# Designing an antibody against isotocin-neurophysin IT 1

The target is isotocin-neurophysin IT 1 from the pufferfish Takifugu rubripes. The site spans its N-terminal tail, a cysteine-rich surface and several acidic residues.

Target sequence: SIMDAPQRKCMSCGPGDRGRCFGPGICCGESFGCLMGSPESARCAEENYLLTPCQAGGRPCGSEGGLCASSGLCCDAESCTMDQSCLSEEEGDERGSLFDGSDSGDVILKLLRLAGLTSPHQTH

Starting antibody Fv: VH: QVQLVQSGAEVKKPGSSVKVSCKASGGFFDFATFSWVRQAPGQGLEYLGWIYVPRDETKYNEKFKGRVTITADKSTSTAYMELSSLRSEDTAVYYCARMLSWGYLSLNGLRYWGQGTMVTVSS VL: DVVMTQSPLSLPVTLGQPASISCRSSQSLVNSNGDTLLYWFQQRPGQSPRRLIYKASNRSSGVPDRFSGSGSGTDFTLKISRVEAEDVGVYYCMQSIQDLPTFGQGTKLEIK

The predicted pose of the binder on its target:
């Protein structure tokens, strides 16, 4: 069964391949937050054509199989929402980004939110 | 916000066929598995089969193999279940249900359900 | 084939009291990644089934926290910490470890 396949990580995505796919149109990384419904997240749809399920990583959150995808963000396949359980002052400060990134990706998502270009309830 | 709207109730004679539709909106049809489950009056839930839309791949309950055909039409975002050679025992409510079949999300099970379609088989 | 066995099949409960429904599988529902492929559904009178719990213990969106799932391997429990009138209905467990899922027989919860 496809459900018995060995565990593997979901595709990398986003700026410099520093993100990980959390849904078919959702790419998240510690340095840039989450990119949704954009060219940088479009690669994530390709996971549906791989033979085995992947794991995105991160702590469980939310109620629909969500995972903490970036500081303060809980994502499932269809949306990302603000979730305080995905914040940790010590974990946020001490967790070097797996991506060792600049803040440029994070700044881009924050700018998109400030400009009203993303919504916590938006689904693709 | 995924919604599954099924076709209306049907009354059929023994030996005929029925095709129930399940139109999906508000979600990723092309990344989904659509399942069909039925429930005879006063009885439990019985799984008929599923279609994995990305590969047009189906699996059927052997009890119904040969009589059940499950299909999907990406252009209309509609899944179908056809049951042939109807018998009075096929009188039931037929449900479609959807799960998203992407990566780890394929483990979340039947998240969305249609309203059900009553199929009555009587002479 | 994996057989799913629920008990009790009928569960009369006094309002405000806890309820517990058991589901046993004929083989382990744990996959090679350690995920437990056991699901609980609620069907209120006249309605479609609704997913309550996925992967043994995760509550679906909109499900009150008085519902909880637990168990591992072959023995699973759905608990309602304090039964309310809206909880009347039939509860089904389902496995998805095999290519074709199967349901338990259902447990009818009633207010006595």
């Amino acid at each position: 069964s496809i459900m018995d396949a060995p565990q593997r990580k979901c595709m990398s995505c986003g700026p410099g391949d520093r993100g990980r796919c959390f849904g078919p149109g959702i790419c998240c990384g510690e340095s840039f937050g989450c990119l949704m419904g954009s060219p940088e997240s479009a690669r994530c749809a390709e996971e549906n054509y791989l033979l085995t399920p992947c794991q995105a990583g991160g702590r469980p959150c939310g109620s629909e199989g969500g995972l903490c995808a970036s500081s303060g963000l809980c994502c499932d396949a269809e949306s990302c929402t603000m979730d305080q359980s995905c914040l940790s002052e010590e974990e946020g400060d001490e967790r070097g980004s797996l991506f060792d990134g600049s803040d440029s990706g994070d700044v881009i998502l924050k700018l998109l939110r400030l400009a009203g270009l993303t919504s916590p309830h938006q689904t693709h | 916000q995924v919604q599954l709207v099924q076709s209306g109730a049907e009354v059929k004679k023994p030996g005929s066929s029925v095709k129930v539709s399940c139109k999906a909106s508000g979600g990723f049809f092309d990344f989904a598995t659509f399942s069909w489950v039925r429930q005879a009056p006063g009885q439990g839930l019985e799984y008929l089969g599923w279609i994995y839309v990305p590969r047009d791949e189906t699996k059927y309950n052997e009890k119904f193999k040969g009589r059940v055909t499950i299909t999907a039409d990406k252009s209309t975002s509609t899944a179908y279940m056809e049951l042939s050679s109807l018998r009075s025992e096929d009188t039931a409510v037929y449900y479609c249900a959807r799960m998203l079949s992407w990566g780890y999300l394929s483990l979340n099970g039947l998240r969305y359900w249609g309203q059900g379609t009553m199929v009555t088989v009587s002479s | 084939d994996v057989v799913m066995t629920q008990s009790p099949l009928s569960l009369p409960v006094t309002l405000g009291q806890p309820a517990s429904i058991s589901c046993r599988s004929s083989q382990s529902l744990v996959n090679s990644n350690g995920d437990t492929l056991l699901y609980w559904f609620q069907q209120r009178p006249g309605q479609s089934p609704r997913r309550l719990i996925y992967k043994a213990s995760n509550r679906s969106s909109g499900v009150p926290d008085r519902f909880s799932g637990s168990g591992s391997g072959t023995d699973f429990t759905l608990k309602i910490s304090r039964v309310e009138a809206e909880d009347v209905g039939v509860y089904y467990c389902m496995q998805s470890i095999q290519d074709l899922p199967t349901f338990g027989q259902g447990t009818k919860l009633e207010i006595k």

All structures and binding changes here are computed, not measured. Numbering is sequential along each chain. Antibody residues are marked heavy or light; unmarked residues are the target's.

## Trial 1

Heavy W102 lies against C10, C21 to P24, C44, E47, N48 and C54. Is W to L at heavy position 102 predicted to be better, worse or a tie?

Result: Better, and carried forward. Leucine touches only I2, while light I97 and light D99 gain hydrogen bonds to the tail. Removing the large ring may let the CDR-H3 loop settle differently.

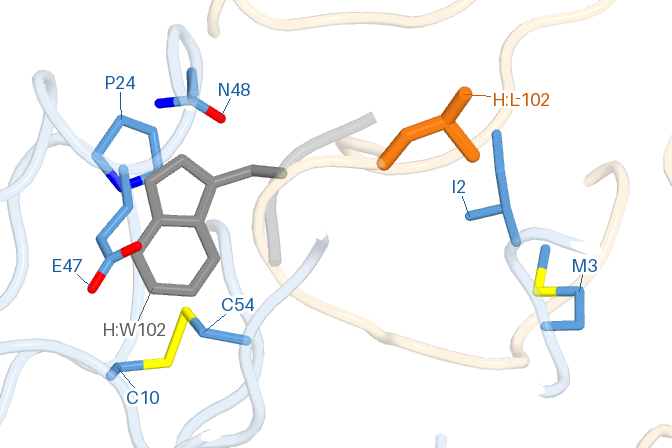
W to L at heavy position 102, old side chain gray and new orange, with target residues including I2, P24 and N48 blue. In every panel, a dashed line is a polar contact in that particular model; a bond that most other predictions lack is treated as absent in the text.

## Trial 2

Heavy L105 touches M3 and pairs backbones with C54. Does L to G at heavy position 105 make the modelled antibody stickier?

Result: No, less sticky. Glycine only grazes Q7, P53 and C54; its flexibility may loosen the backbone pairing.

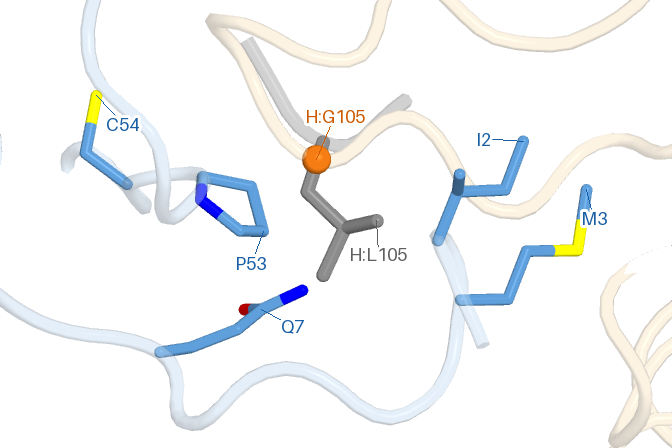
L to G at heavy position 105, with M3, P53 and C54.

## Trial 3

Heavy G103 also pairs backbones with C54. What would you expect G to K at heavy position 103 to do to binding?

Result: Weaken it greatly, by prediction. No reliable bound structure emerges, so contacts cannot explain the loss.

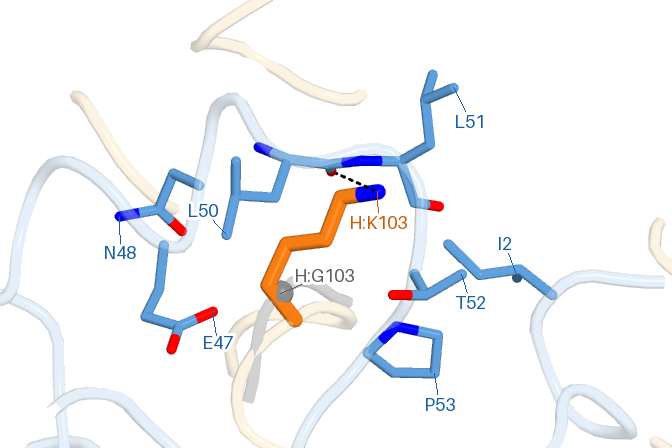
G to K at heavy position 103, with E47, N48 and L50.

## Trial 4

Heavy P54, in CDR-H2, rests on N48 and Y49. Is P to S at heavy position 54 enhancing, neutral or detrimental for predicted affinity?

Result: Detrimental. Serine keeps only the Y49 contact. Proline's rigid ring may hold the loop against this target helix.

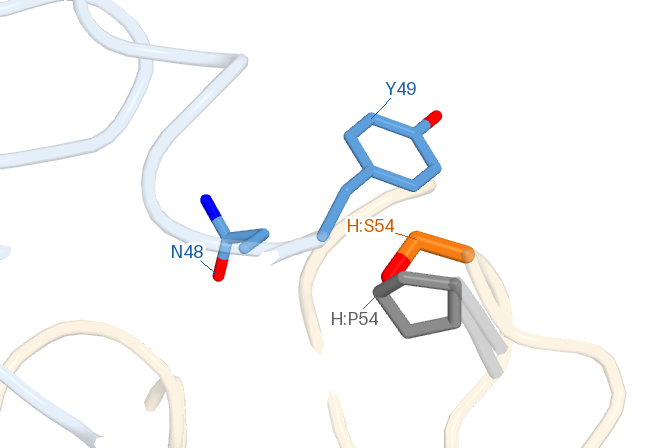
P to S at heavy position 54, with N48 and Y49.

## Trial 5

Heavy L102 touches I2. In what direction, if any, does L to R at heavy position 102 move computed binding?

Result: It stays about level, and leucine remains. Arginine also touches I2, presumably using its hydrocarbon stem.

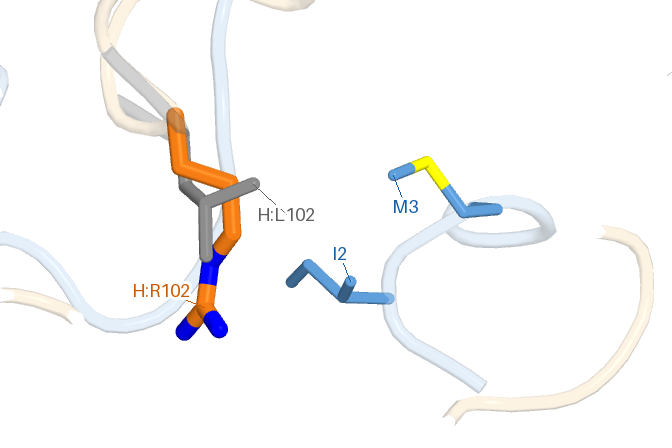
L to R at heavy position 102, with I2 and M3.

## Trial 6

Light D99, in CDR-L3, hydrogen-bonds to S1 and the I2 backbone. Is D to L at light position 99 expected to harm binding?

Result: Yes, severely. The model cannot place the antibody reliably. Leucine's side chain forms no hydrogen bonds, which may release the target's N-terminus.

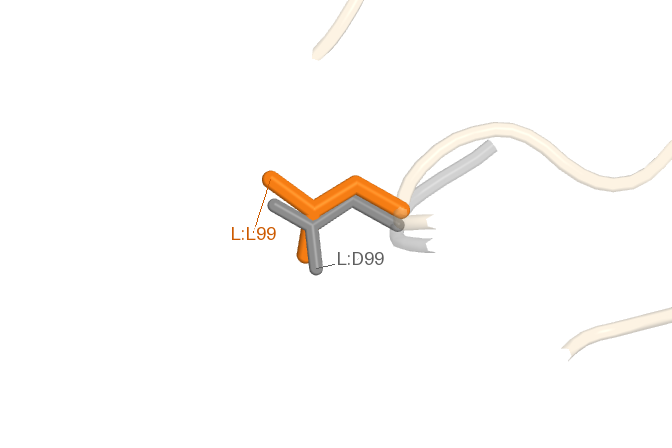
D to L at light position 99, old binder overlaid on the new pose, with no target residue near enough to draw.

## Trial 7

Heavy R111 forms salt bridges with E64 and D76. How would you tag the prediction for R to K at heavy position 111: better, worse or tie?

Result: Tie, so arginine stays. Lysine bridges only to E64, suggesting that the D76 bridge is dispensable.

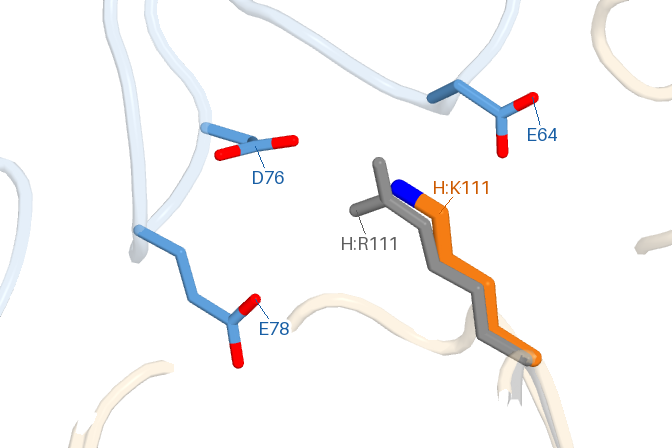
R to K at heavy position 111, with E64, D76 and E78.

## Trial 8

Light S61, in CDR-L2, touches E64 and bonds to it through its own backbone. Does S to Y at light position 61 make the modelled antibody stickier?

Result: No, probably less sticky. Tyrosine adds S63 contacts, but light Y54 loses contacts with S63 and E64, possibly through crowding.

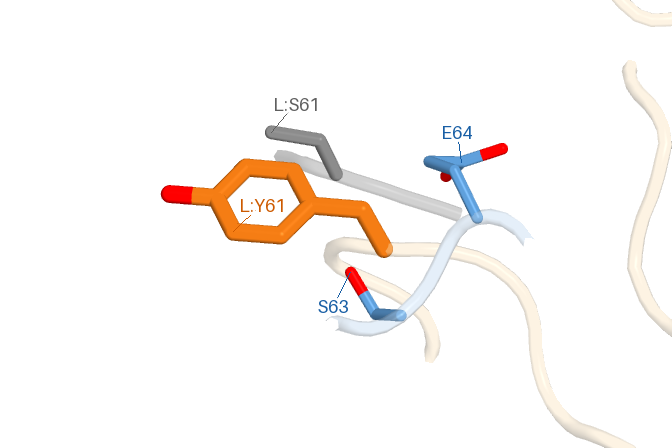
S to Y at light position 61, with S63 and E64.

## Trial 9

Light N31, in CDR-L1, hydrogen-bonds to the M3 backbone. What do you expect from N to D at light position 31?

Result: Much weaker predicted binding, with no dependable bound structure. Aspartate lacks asparagine's hydrogen-bond donor, and its charge may repel nearby D4.

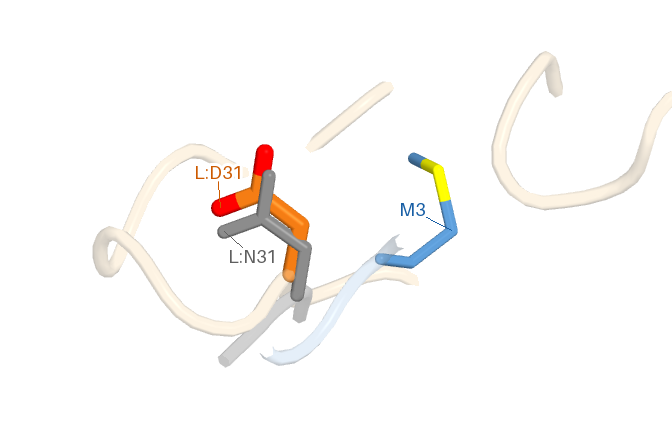
N to D at light position 31, with M3, old binder overlaid on the new pose.

## Trial 10

Light Y54, a framework residue, lies along S63 to G65, bonding to that loop's backbone. How would you classify Y to S at light position 54 for predicted affinity?

Result: Neutral, and tyrosine stays. Serine merely brushes S63. New heavy-chain contacts with P120 and H121 may compensate.

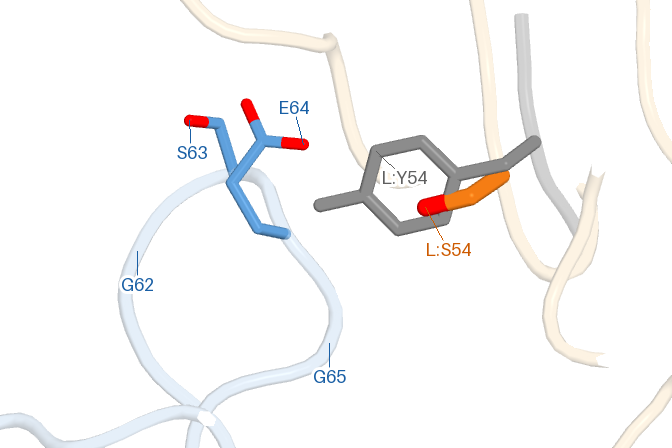
Y to S at light position 54, with G62 to G65.

## Trial 11

This trial combines Y to N at heavy position 52 with S to V at light position 61, S to I at light position 96 and Q to E at light position 98. The old residues respectively bond to N48, bond to E64, graze M3 and graze S1. Which way does computed binding move?

Result: Downward. Heavy N52 loses the N48 bonds, light I96 rests on M3, and the other two keep their contacts. No single mutation can be blamed.

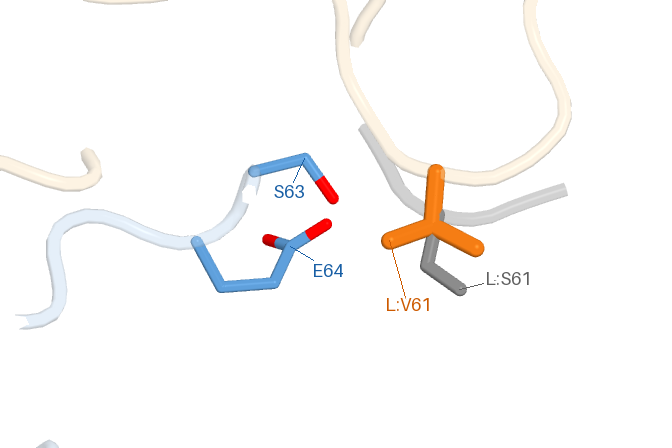
S to V at light position 61, with S63 and E64.

## Trial 12

Heavy G103 meets C54 backbone to backbone. Is G to V at heavy position 103 expected to harm binding?

Result: Yes. Valine keeps that bond and touches E47 and N48, but heavy P54 and heavy R55 lose packing against Y49. In this design, a side chain here may disturb neighboring contacts.

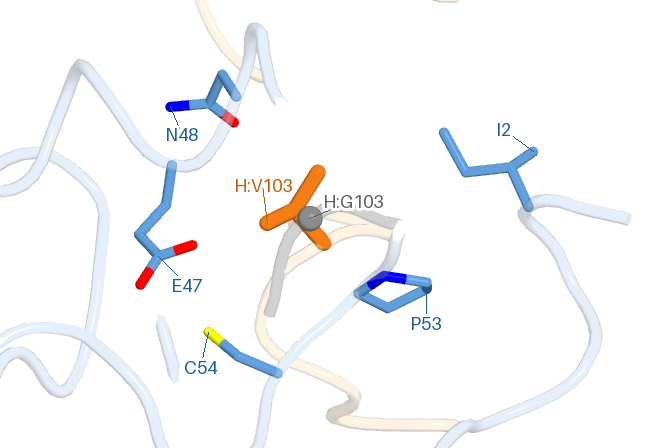
G to V at heavy position 103, with E47, N48 and C54.

## Trial 13

Light S61 contacts E64. Is S to T at light position 61 predicted to be better, worse or a tie?

Result: A tie, so serine stays. Threonine hydrogen-bonds to S63 and E64, but such bonds may only replace bonds to water.

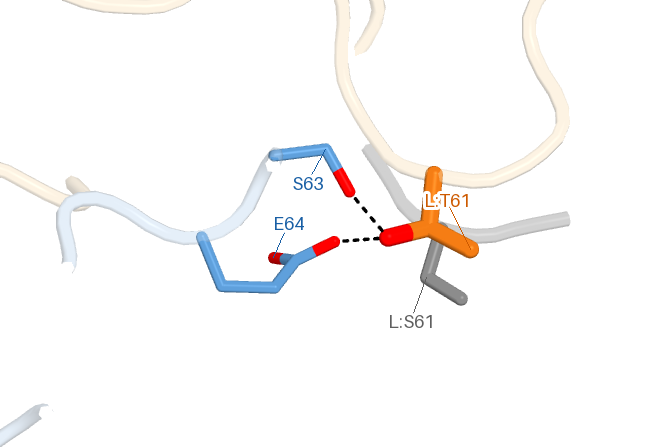
S to T at light position 61, with S63 and E64.

## Trial 14

This trial combines Y to D at heavy position 52, G to K at heavy position 103, N to L at heavy position 108 and S to A at light position 60. The old heavy residues hydrogen-bond to N48, C54 and E64 respectively; light S60 grazes S63 and E64. Is the modelled antibody stickier?

Result: Yes, and all four enter the best design so far. Heavy K103 keeps the C54 bond, lies against E47 and N48, and bonds to the L50 and L51 backbones. Heavy L108 rests on E64, light A60 brushes it, and heavy D52 has no stable contact. The lysine fares badly alone, so context appears to matter, but credit cannot be divided.

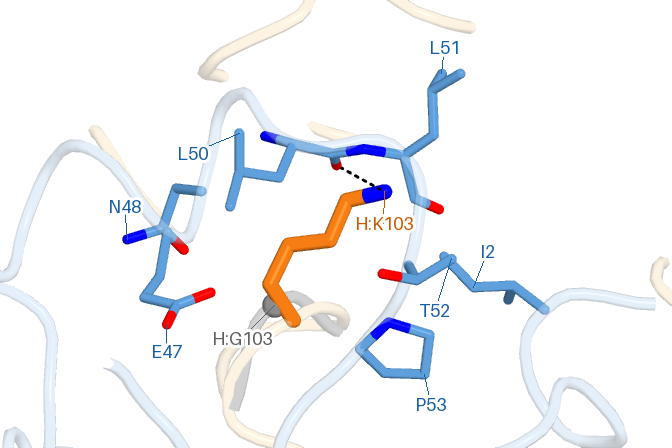
G to K at heavy position 103, with E47, N48, L50 and L51.

## Trial 15

Heavy Y104 fills the pocket that heavy W102 first occupied, bonding to the G23 and C44 backbones. What would you expect from Y to N at heavy position 104?

Result: Far weaker predicted binding, in a different pose. Asparagine bonds instead to the backbones of E47, N48, L50 and T52. It is probably too small and polar to fill the pocket.

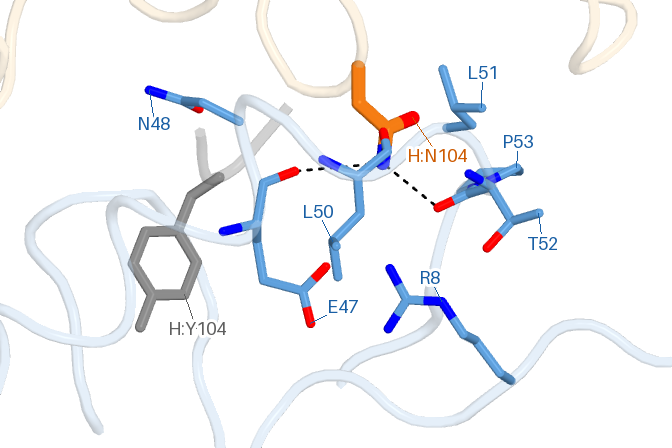
Y to N at heavy position 104, with E47, N48, L50 and T52, old binder overlaid on the new pose.

## Trial 16

Heavy F28, in CDR-H1, touches P24 and E78. Is F to R at heavy position 28 enhancing, neutral or detrimental for predicted affinity?

Result: Enhancing, and carried forward. Arginine touches E78 and bonds to it through its own backbone, while heavy W50 gains contact with I2. Positive charge may suit this acidic patch, although no new salt bridge appears.

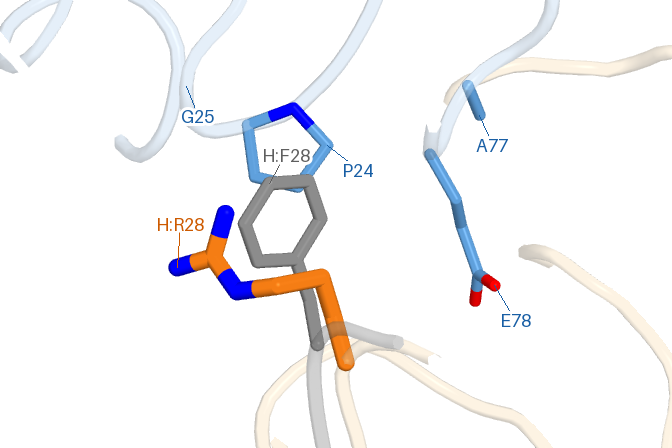
F to R at heavy position 28, with P24 and E78.

## Trial 17

Heavy L108 lies against E64 and G65. In what direction does L to T at heavy position 108 move computed binding?

Result: Sharply downward. Threonine retains only E64, and heavy R28 loses E78. Leucine's longer nonpolar side chain may help seat the loop.

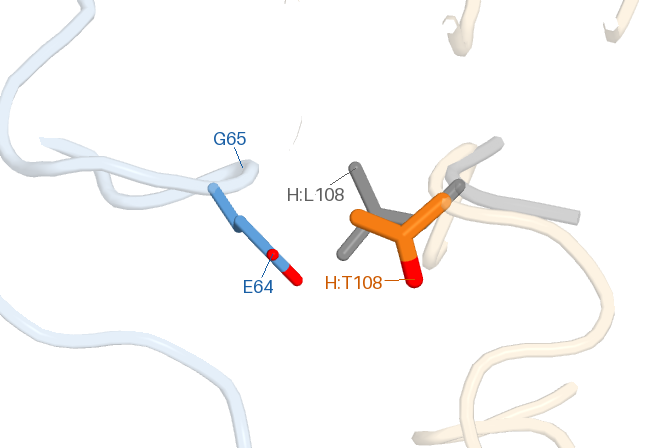
L to T at heavy position 108, with E64 and G65.

## Trial 18

Heavy L105 now touches P53 and pairs backbones with C54. Is L to P at heavy position 105 expected to harm binding?

Result: Yes, greatly. Proline keeps P53 but loses the C54 bond, probably because it has no backbone NH to donate.

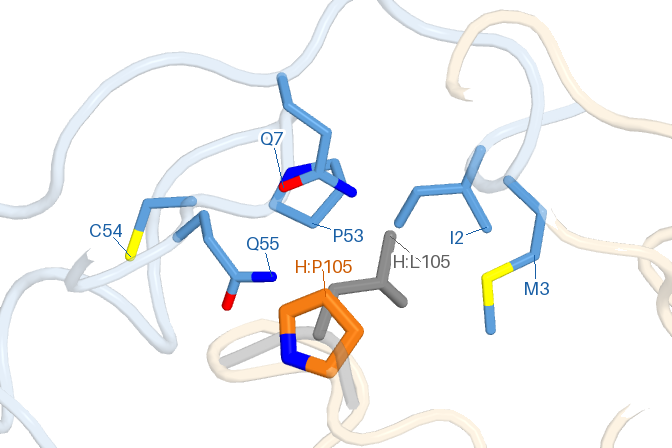
L to P at heavy position 105, with P53 and C54.

## What this target wants

The best design comes from trial 16: VH: QVQLVQSGAEVKKPGSSVKVSCKASGGRFDFATFSWVRQAPGQGLEYLGWIDVPRDETKYNEKFKGRVTITADKSTSTAYMELSSLRSEDTAVYYCARMLSLKYLSLLGLRYWGQGTMVTVSS VL: DVVMTQSPLSLPVTLGQPASISCRSSQSLVNSNGDTLLYWFQQRPGQSPRRLIYKASNRASGVPDRFSGSGSGTDFTLKISRVEAEDVGVYYCMQSIQDLPTFGQGTKLEIK

It carries heavy R28, heavy D52, heavy L102, heavy K103, heavy L108 and light A60. Its predicted binding is far better than the starting antibody's, with moderate confidence in the interface.

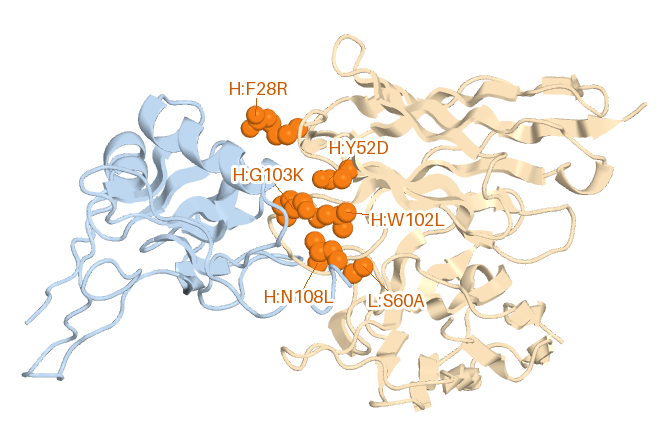
The final complex, target pale blue and antibody pale orange, with changed side chains as orange spheres.

The predictions favor an aromatic residue at heavy 104, filling the pocket around C10, F22 and C44, flanked by backbone bonds from heavy 103 and heavy 105 to C54. They prefer leucine to glycine or proline at heavy 105, and leucine or arginine to tryptophan at heavy 102. Lysine at heavy 103 is favored only with its accompanying mutations.

Around this core, they favor proline at heavy 54, leucine at heavy 108, and positive side chains at heavy 28 and heavy 111 near E78 and E64. The target's tail appears to need hydrogen bonds from light N31 and light D99, so the predictions argue against an acid at the former or a nonpolar residue at the latter. Light 61 accepts serine or threonine, but a bulky ring there is probably best avoided.